Fitting a Minibinder to ADP-Ribosylation Factor-Like Protein 6

How can a small protein cover exposed aromatic rings while satisfying the polar groups among them? That is the problem posed by this site on ADP-ribosylation factor-like protein 6 from Panagrolaimus, where tyrosine, phenylalanine, tryptophan and histidine lie across helices and strands. All structures and binding effects here, however believable, are computed rather than measured.

Target sequence: MGSASSSFFQTTEHPIVLLGLDHAGKTTVLYRLKKQKMVLPTPTVGFNCETIKVSHGPARGHTFVLWDVGGQENYRLLWPHYVKTSTALIFILDASDQQKFEEAKVELDTILQSIPNPDKFPLILLANKQDKPEAASLETIINTFTNDLQENFIIKILLCTAVTGEGLENFFPEVLSAIQQSKRANR

Starting binder, 86 residues: SARLFSPEEQEKYVKEILEKIEKKGLSKEEKNELYENLIKSVAQYLIQNRKKYSIEEMKEIMERVIRILPEENKEFARREFAKVFQ

A model of the two together, with the target as the first chain:
Amino acid sequence: MGSASSSFFQTTEHPIVLLGLDHAGKTTVLYRLKKQKMVLPTPTVGFNCETIKVSHGPARGHTFVLWDVGGQENYRLLWPHYVKTSTALIFILDASDQQKFEEAKVELDTILQSIPNPDKFPLILLANKQDKPEAASLETIINTFTNDLQENFIIKILLCTAVTGEGLENFFPEVLSAIQQSKRANR
Amino acid sequence: SARLFSPEEQEKYVKEILEKIEKKGLSKEEKNELYENLIKSVAQYLIQNRKKYSIEEMKEIMERVIRILPEENKEFARREFAKVFQ
């Protein structure tokens, strides 16, 4: 008979939500994370829900239920529902489209305000399209999106190129780490 | 922290979203698409958490959500919610 301390009876199934403005690369990220392959992406209409069991690395044995929700303006009305049902928010940003940064920041803030108890809620910012020469620097991304959030959120920033998968190698371990950190802060 | 919603809380959150959809000045087709996606998301939430709810609680959530939907969307909701118990 195996017996585990309370620290060993932690949840291994993690609902998480992928949000971001239209064309930020959400669906491409999902495909890369699931099978490490790329099919010509289509914009998400409504939502996709995928279950990914991690078989390798530090997040091995954990299952992530990923909600990929449409980024078109009308579908953003649904974002608060998906955030409220998730243990972490993945916000995907087109780092090469700085003219959209103000809109993206407004939407991120609106989403985060919808969280009933944000105390150390995990926010993972995926700064996508690093293959583009006009991609914003990490410093610019931090200053624009995260400086005003540190007190209430556990924040991780990943720089990535979703079309190649570069920068996504540690996605699940980083998300798991943020979720576990959040649970410790809220016990 | 994804805590379980009581039936009252689920109804409240869905109602808030419905009110926002109604205020946006969207076409009938656009509203219907959003309503259908919201209904599907509630159904998927119940599937994901069905071991954590009693059957009575899940049915109460379903009834409360159906009650506040526009009449034309209620039959769609009944069909989607039936999938929770398959």
């Amino acid at each position: 008979m195996g017996s585990a301390s309370s620290s060993f009876f932690q949840t291994t199934e993690h609902p998480i939500v992928l949000l971001g403005l239209d064309h930020a690369g959400k669906t491409t990220v999902l495909y890369r994370l699931k099978k490490q392959k790329m099919v010509l992406p289509t914009p998400t209409v409504g939502f996709n829900c995928e279950t990914i069991k991690v078989s390798h690395g530090p997040a091995r044995g954990h299952t992530f239920v990923l909600w990929d929700v449409g980024g078109q303006e009308n579908y953003r009305l649904l974002w608060p529902h998906y955030v409220k049902t998730s243990t972490a928010l993945i916000f995907i940003l087109d780092a090469s489209d700085q003219q959209k940064f103000e809109e993206a920041k407004v939407e991120l803030d609106t989403i985060l305000q919808s969280i009933p108890n944000p105390d150390k809620f995990p926010l993972i910012l995926l700064a996508n399209k690093q293959d583009k020469p006009e991609a914003a620097s990490l410093e610019t991304i931090i200053n624009t999106f995260t400086n005003d959030l540190q007190e209430n959120f556990i924040i991780k920033i990943l720089l990535c190129t979703a079309v190649t998968g570069e920068g996504l190698e540690n996605f699940f371990p980083e998300v798991l780490s943020a979720i576990q950190q959040s649970k410790r802060a809220n016990r | 922290s994804a805590r379980l919603f009581s039936p009252e809380e689920q109804e409240k959150y869905v109602k808030e979203i419905l009110e926002k959809i109604e205020k946006k000045g969207l076409s009938k087709e656009e509203k219907n698409e959003l309503y259908e996606n919201l209904i599907k998301s509630v159904a998927q939430y119940l599937i994901q958490n069905r071991k954590k709810y009693s059957i009575e609680e899940m049915k109460e959530i379903m009834e409360r959500v159906i009650r506040i939907l526009p009449e034309e969307n209620k039959e769609f909701a009944r069909r989607e919610f039936a999938k929770v118990f398959q």

The binder's first helix lies along the target's L77, H81 and K84, and its second runs from the target's Y75 past F47 to W67 and V65. Each round alters the parent, the best binder so far, and is compared with it.

What follows from Q to L at position 10 and I to V at position 21, both in the first helix?

Prediction: The variant is a poorer predicted binder, with no reliable pose. Q10 only grazes the target's H81, and I21 its L77 and L78, so these faint contacts explain little. The parent stays.

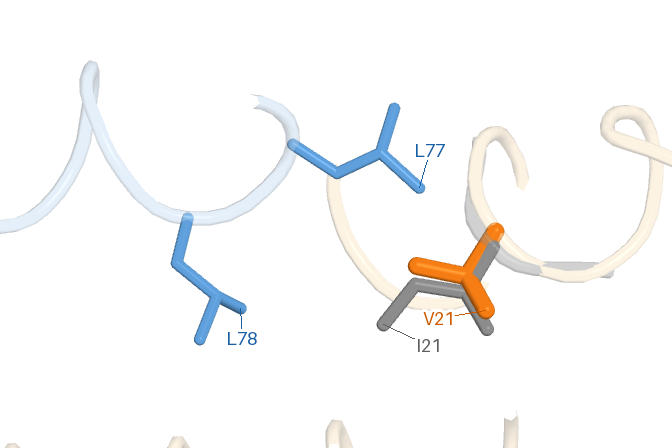
I to V at position 21 near target L77 and L78, overlaid on the parent's pose, with the old side chain gray, the new orange and target residues blue. Only one of the repeated predictions is pictured each time, with dashes for its possible hydrogen bonds; only those that persist from model to model count as bonds in the text.

How about L to V at loop position 26, with E to D at position 30 in the second helix?

Prediction: This pair comes out behind in the prediction, its placement uncertain. L26 rests against the target's N74, which E30 brushes. Shorter side chains may fall short of it.

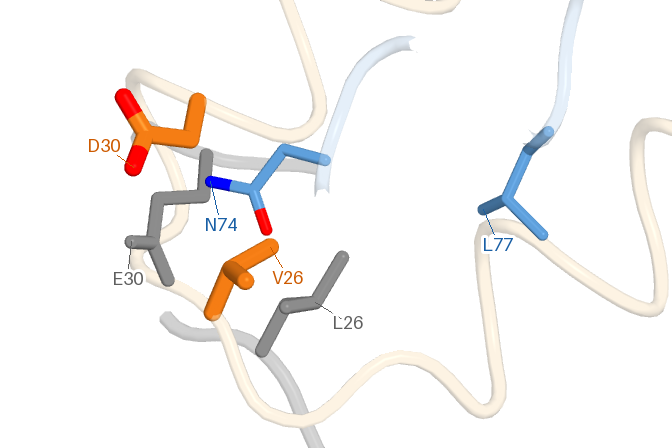
L to V at position 26 and E to D at position 30, with target N74 and L77.

Suppose we make F to E at loop position 5 and E to H at position 33 in the second helix?

Prediction: We get a poorer predicted binder that cannot be placed confidently. In the parent, F5 lies against the target's K84 and T85, and E33 hydrogen-bonds to its Y75. Disturbing either could be responsible.

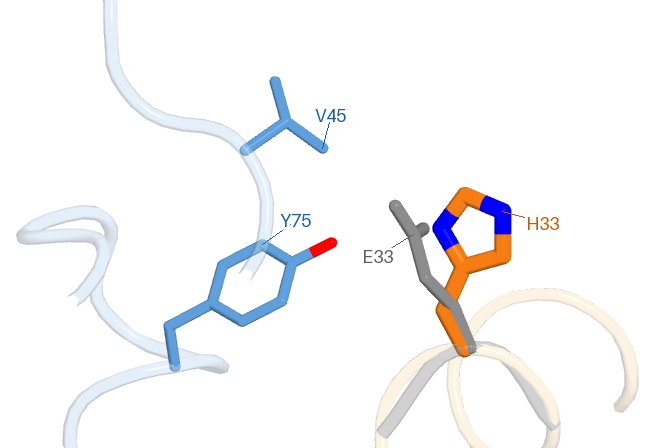
E to H at position 33, overlaid on the parent's pose, with target V45 and Y75.

What happens with K to Y at position 24 in the first helix and S to L at position 41 in the second?

Prediction: The design comes out behind in the prediction, without a dependable pose. K24 forms a salt bridge with the target's E73, while S41 hydrogen-bonds to its H81 and touches Y82. Tyrosine lacks the charge, and leucine the hydroxyl, for those bonds.

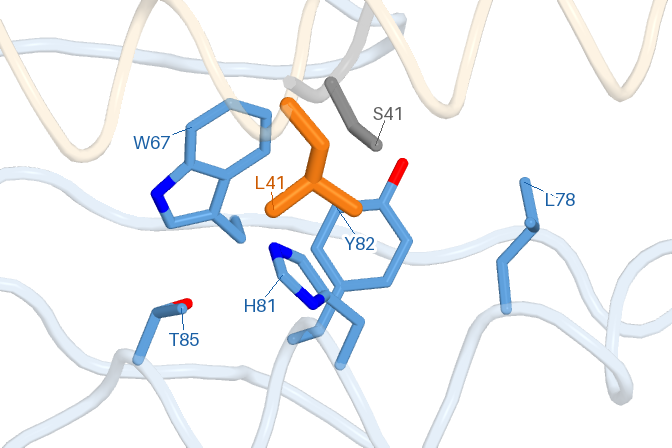
S to L at position 41, with target W67, L78, H81, Y82 and T85.

And E to Y at position 30 with Q to W at position 48, toward opposite ends of the second helix?

Prediction: The result is a poorer predicted binder of uncertain pose. E30 hardly reaches the target's N74, whereas Q48 sits against its V65. Either large ring might be hard to accommodate.

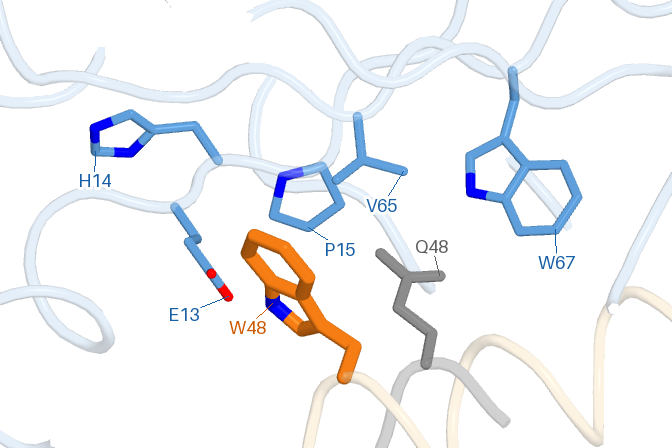
Q to W at position 48, with target E13, H14, P15, V65 and W67.

What does K to A at position 40, midway along the second helix, do?

Prediction: It comes out ahead in the prediction and becomes the parent. Alanine keeps lysine's contact with the target's F47. The binder's N37 gains packing against target L78 and a hydrogen bond to Y82, and its A2 reaches target P15. Removing a long, charged side chain may let the helix settle better.

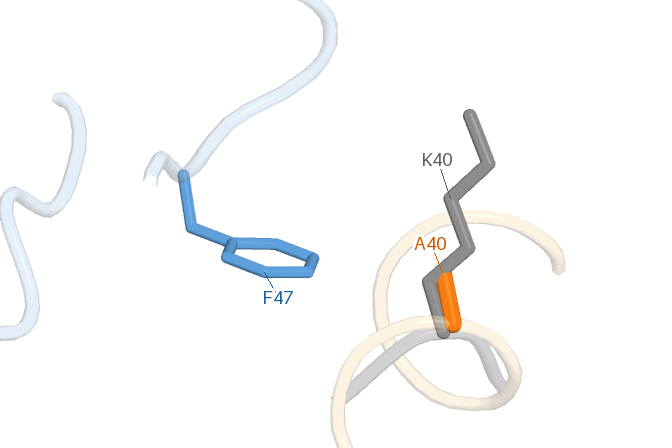
K to A at position 40, with target F47.

How does F to M at position 5 fare?

Prediction: It is a poorer predicted binder. Phenylalanine covers the target's K84 and T85, but methionine, perhaps too flexible, finds no lasting contact. The salt bridge from binder E16 to target K84 also goes, as does packing of binder A2 on P15 and binder N37 on Y75.

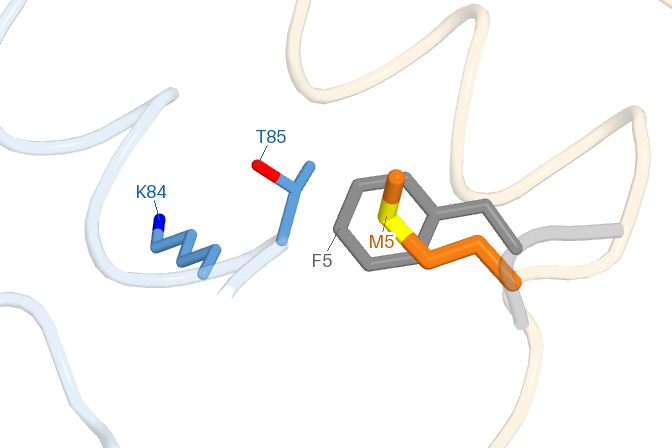
F to M at position 5, with target K84 and T85.

What about K to R at position 20 in the first helix?

Prediction: This is a better predicted binder, and we carry it forward. Lysine has no persistent partner, while arginine lies against the target's P80. Both are positive, so arginine's reach and broad, flat tip are the likely advantage.

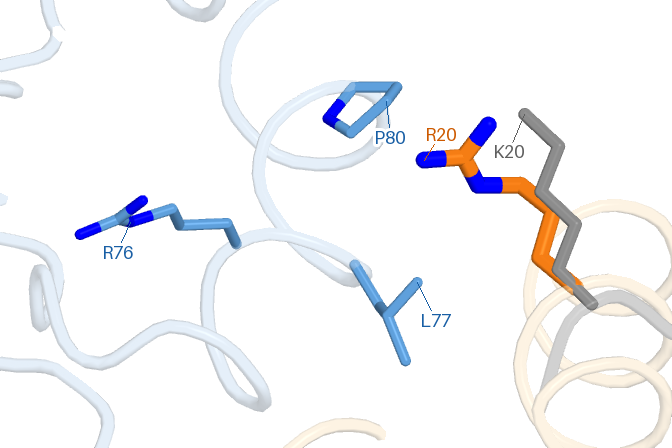
K to R at position 20, with target R76, L77 and P80.

Where do E to D at position 33 and Q to Y at position 44, both in the second helix, leave us?

Prediction: They come out far behind in the prediction. D33 hydrogen-bonds to the target's Y75, which E33 only skims in this parent. Y44 keeps glutamine's packing on target F47, C49 and W67 and bonds to the C49 backbone. However, binder N37 loses target L78 and its bond to Y82, and binder S41 switches its bond from H81 to Y82. The local gains may come at the expense of the central fit.

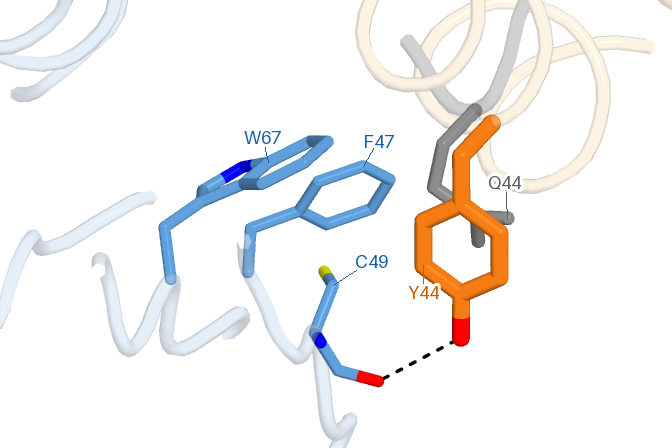
Q to Y at position 44, with target F47, C49 and W67.

What if we make R to E at position 20 and S to E at position 41?

Prediction: We have a much poorer predicted binder, with no trustworthy pose. The parent's R20 touches the target's P80, and its S41 nestles by F47 and Y82 while bonding to H81. Burying a carboxylate among those rings could be costly, though the charge reversal at 20 may matter too.

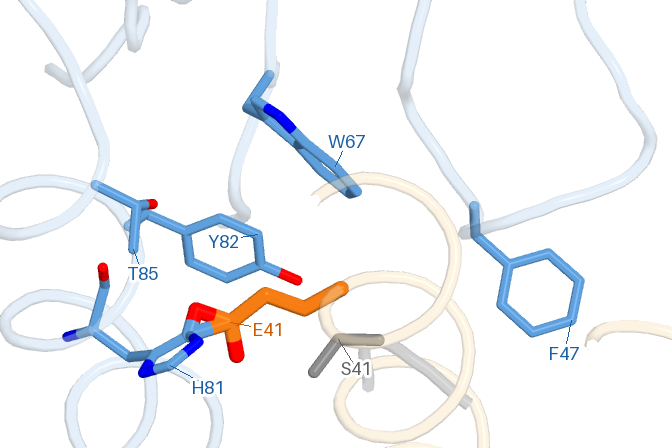
S to E at position 41, with target F47, W67, H81, Y82 and T85.

What comes of Q to H at position 48?

Prediction: The variant comes out far behind in the prediction. Glutamine touches the target's C49 and V65; histidine keeps only V65. Binder Q44 also loses C49, although binder N37 gains target V45. A rigid ring seems to fit this strand surface less well than a flexible amide.

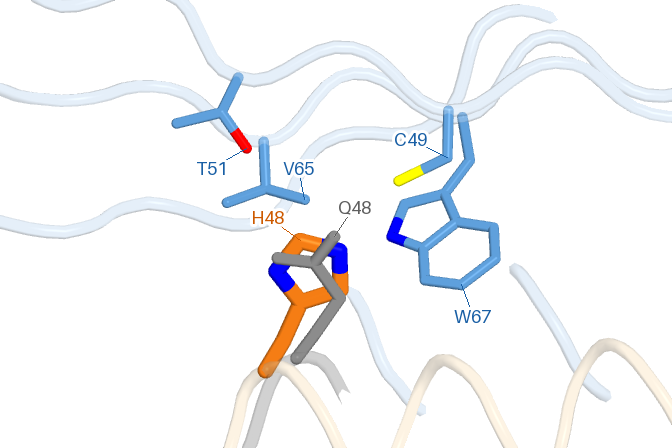
Q to H at position 48, with target C49, T51, V65 and W67.

How do E to R at position 33 and A to V at position 40 perform?

Prediction: Together they make a much poorer predicted binder whose pose is unresolved. E33 skims the target's Y75, and A40 meets its F47. Branched valine may crowd that ring, but we cannot separate this from the charge reversal.

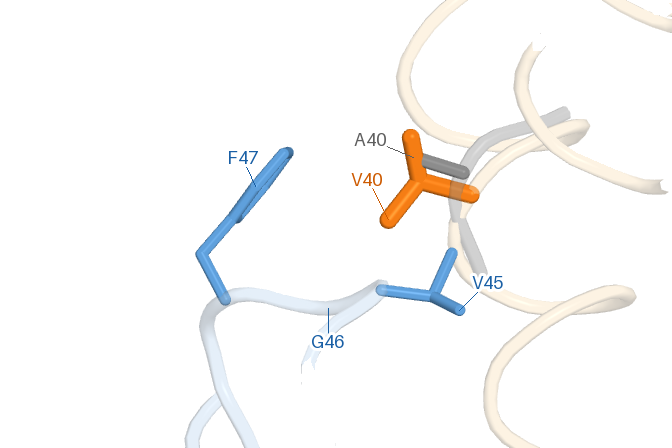
A to V at position 40, with target V45, G46 and F47.

What of Q to R at position 10 with Y to Q at position 45 in the second helix?

Prediction: The pair comes out ahead in the prediction and is kept. Q10 has no stable contact, while R10 grazes the target's H81 and T85. Y45 rests on T85; Q45 also hydrogen-bonds to it and reaches target W67. These gains may outweigh lost contacts, including salt bridges from binder E16 and K52 to target K84 and E13, but neither change earns sole credit.

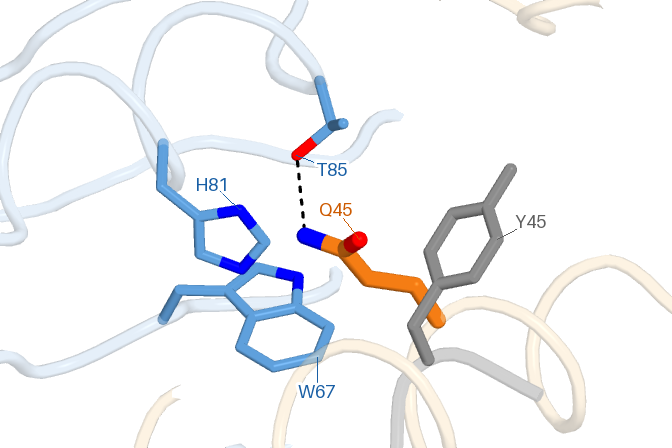
Y to Q at position 45, with target W67, H81 and T85.

Suppose we try L to V at position 34 and L to F at position 38, in the second helix?

Prediction: This design comes out far behind in the prediction and cannot be placed with confidence. L34 fits against the target's N74, Y75 and L78, and L38 against H81. Valine might leave a gap, or phenylalanine might overfill its space.

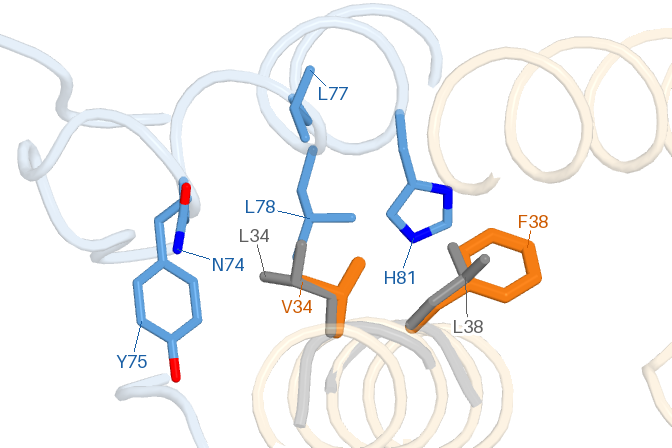
L to V at position 34 and L to F at position 38, overlaid on the parent's pose, with target N74, Y75, L77, L78 and H81.

What happens with F to L at position 5 and E to G at position 36 in the second helix?

Prediction: A better predicted binder emerges and becomes the parent. Leucine gives up the target's K84 but holds T85, which methionine did not. Neither residue at 36 steadily touches the target, though neighboring binder N37 regains target G46. The contacts do not reveal which change helps.

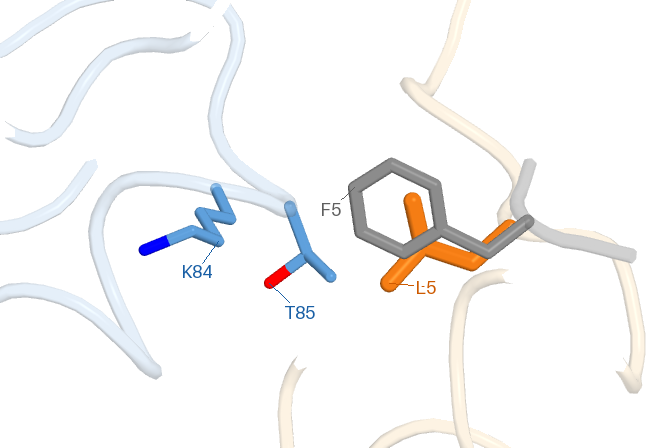
F to L at position 5, with target K84 and T85.

And E to D at position 16 in the first helix?

Prediction: It comes out behind in the prediction. Glutamate just reaches the target's K84, and the shorter aspartate has no regular partner. Binder R20 also loses its hydrogen bond to the target's L77 backbone, which may outweigh a new one from binder Q48 to target T51.

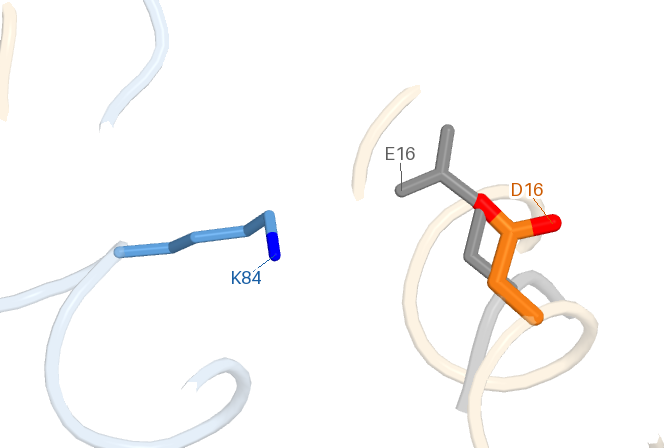
E to D at position 16, with target K84.

What does R to L at position 10 bring?

Prediction: It yields a much poorer predicted binder. Arginine's light touch on the target's H81 and T85 disappears, although binder Q45 gains a hydrogen bond to H81. So small a loss hardly explains the drop; arginine's charge or length may matter indirectly.

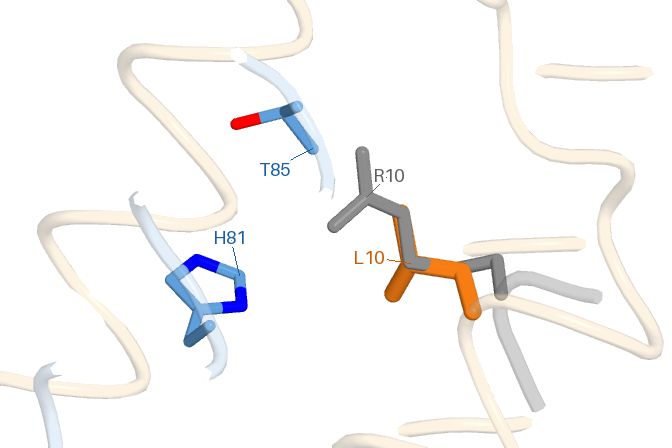
R to L at position 10, with target H81 and T85.

The best design overall carries L5, R10, R20, G36, A40 and Q45. It is a far better predicted binder than the start, with a confidently modelled interface.

Final sequence: SARLLSPEEREKYVKEILERIEKKGLSKEEKNELYGNLIASVAQQLIQNRKKYSIEEMKEIMERVIRILPEENKEFARREFAKVFQ

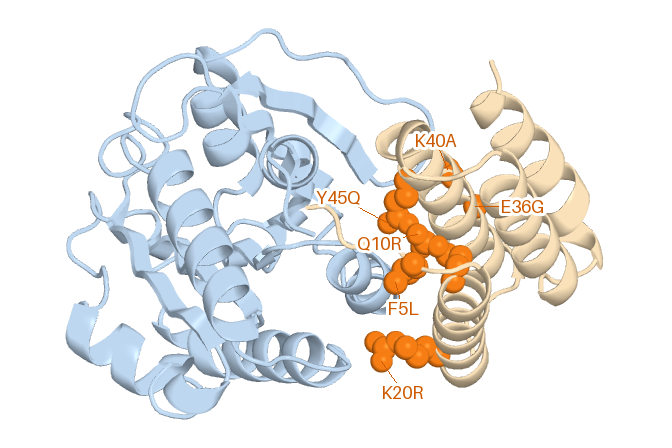
The final complex, with the target pale blue, the binder pale orange and side chains that differ from the start as orange spheres.

What, then, does this target want? The predictions favor a second helix with leucines at 34 and 38 against the target's Y75, L78 and H81, and a small alanine at 40 against F47. Compact polar residues supply hydrogen bonds, binder N37 to target Y82 and binder S41 to target H81. Glutamines at 44, 45 and 48 cover the target's C49, V65, W67 and T85. Around this core, the predictions favor arginines at 10 and 20, glutamate at 16, and leucine at 5 against target T85.

They disfavor methionine at 5, leucine at 10, aspartate at 16 and histidine at 48, each tested alone. Larger side chains at 38, 41 and 44 and valine at 34 or 40 also look unpromising, though that evidence comes only from paired changes.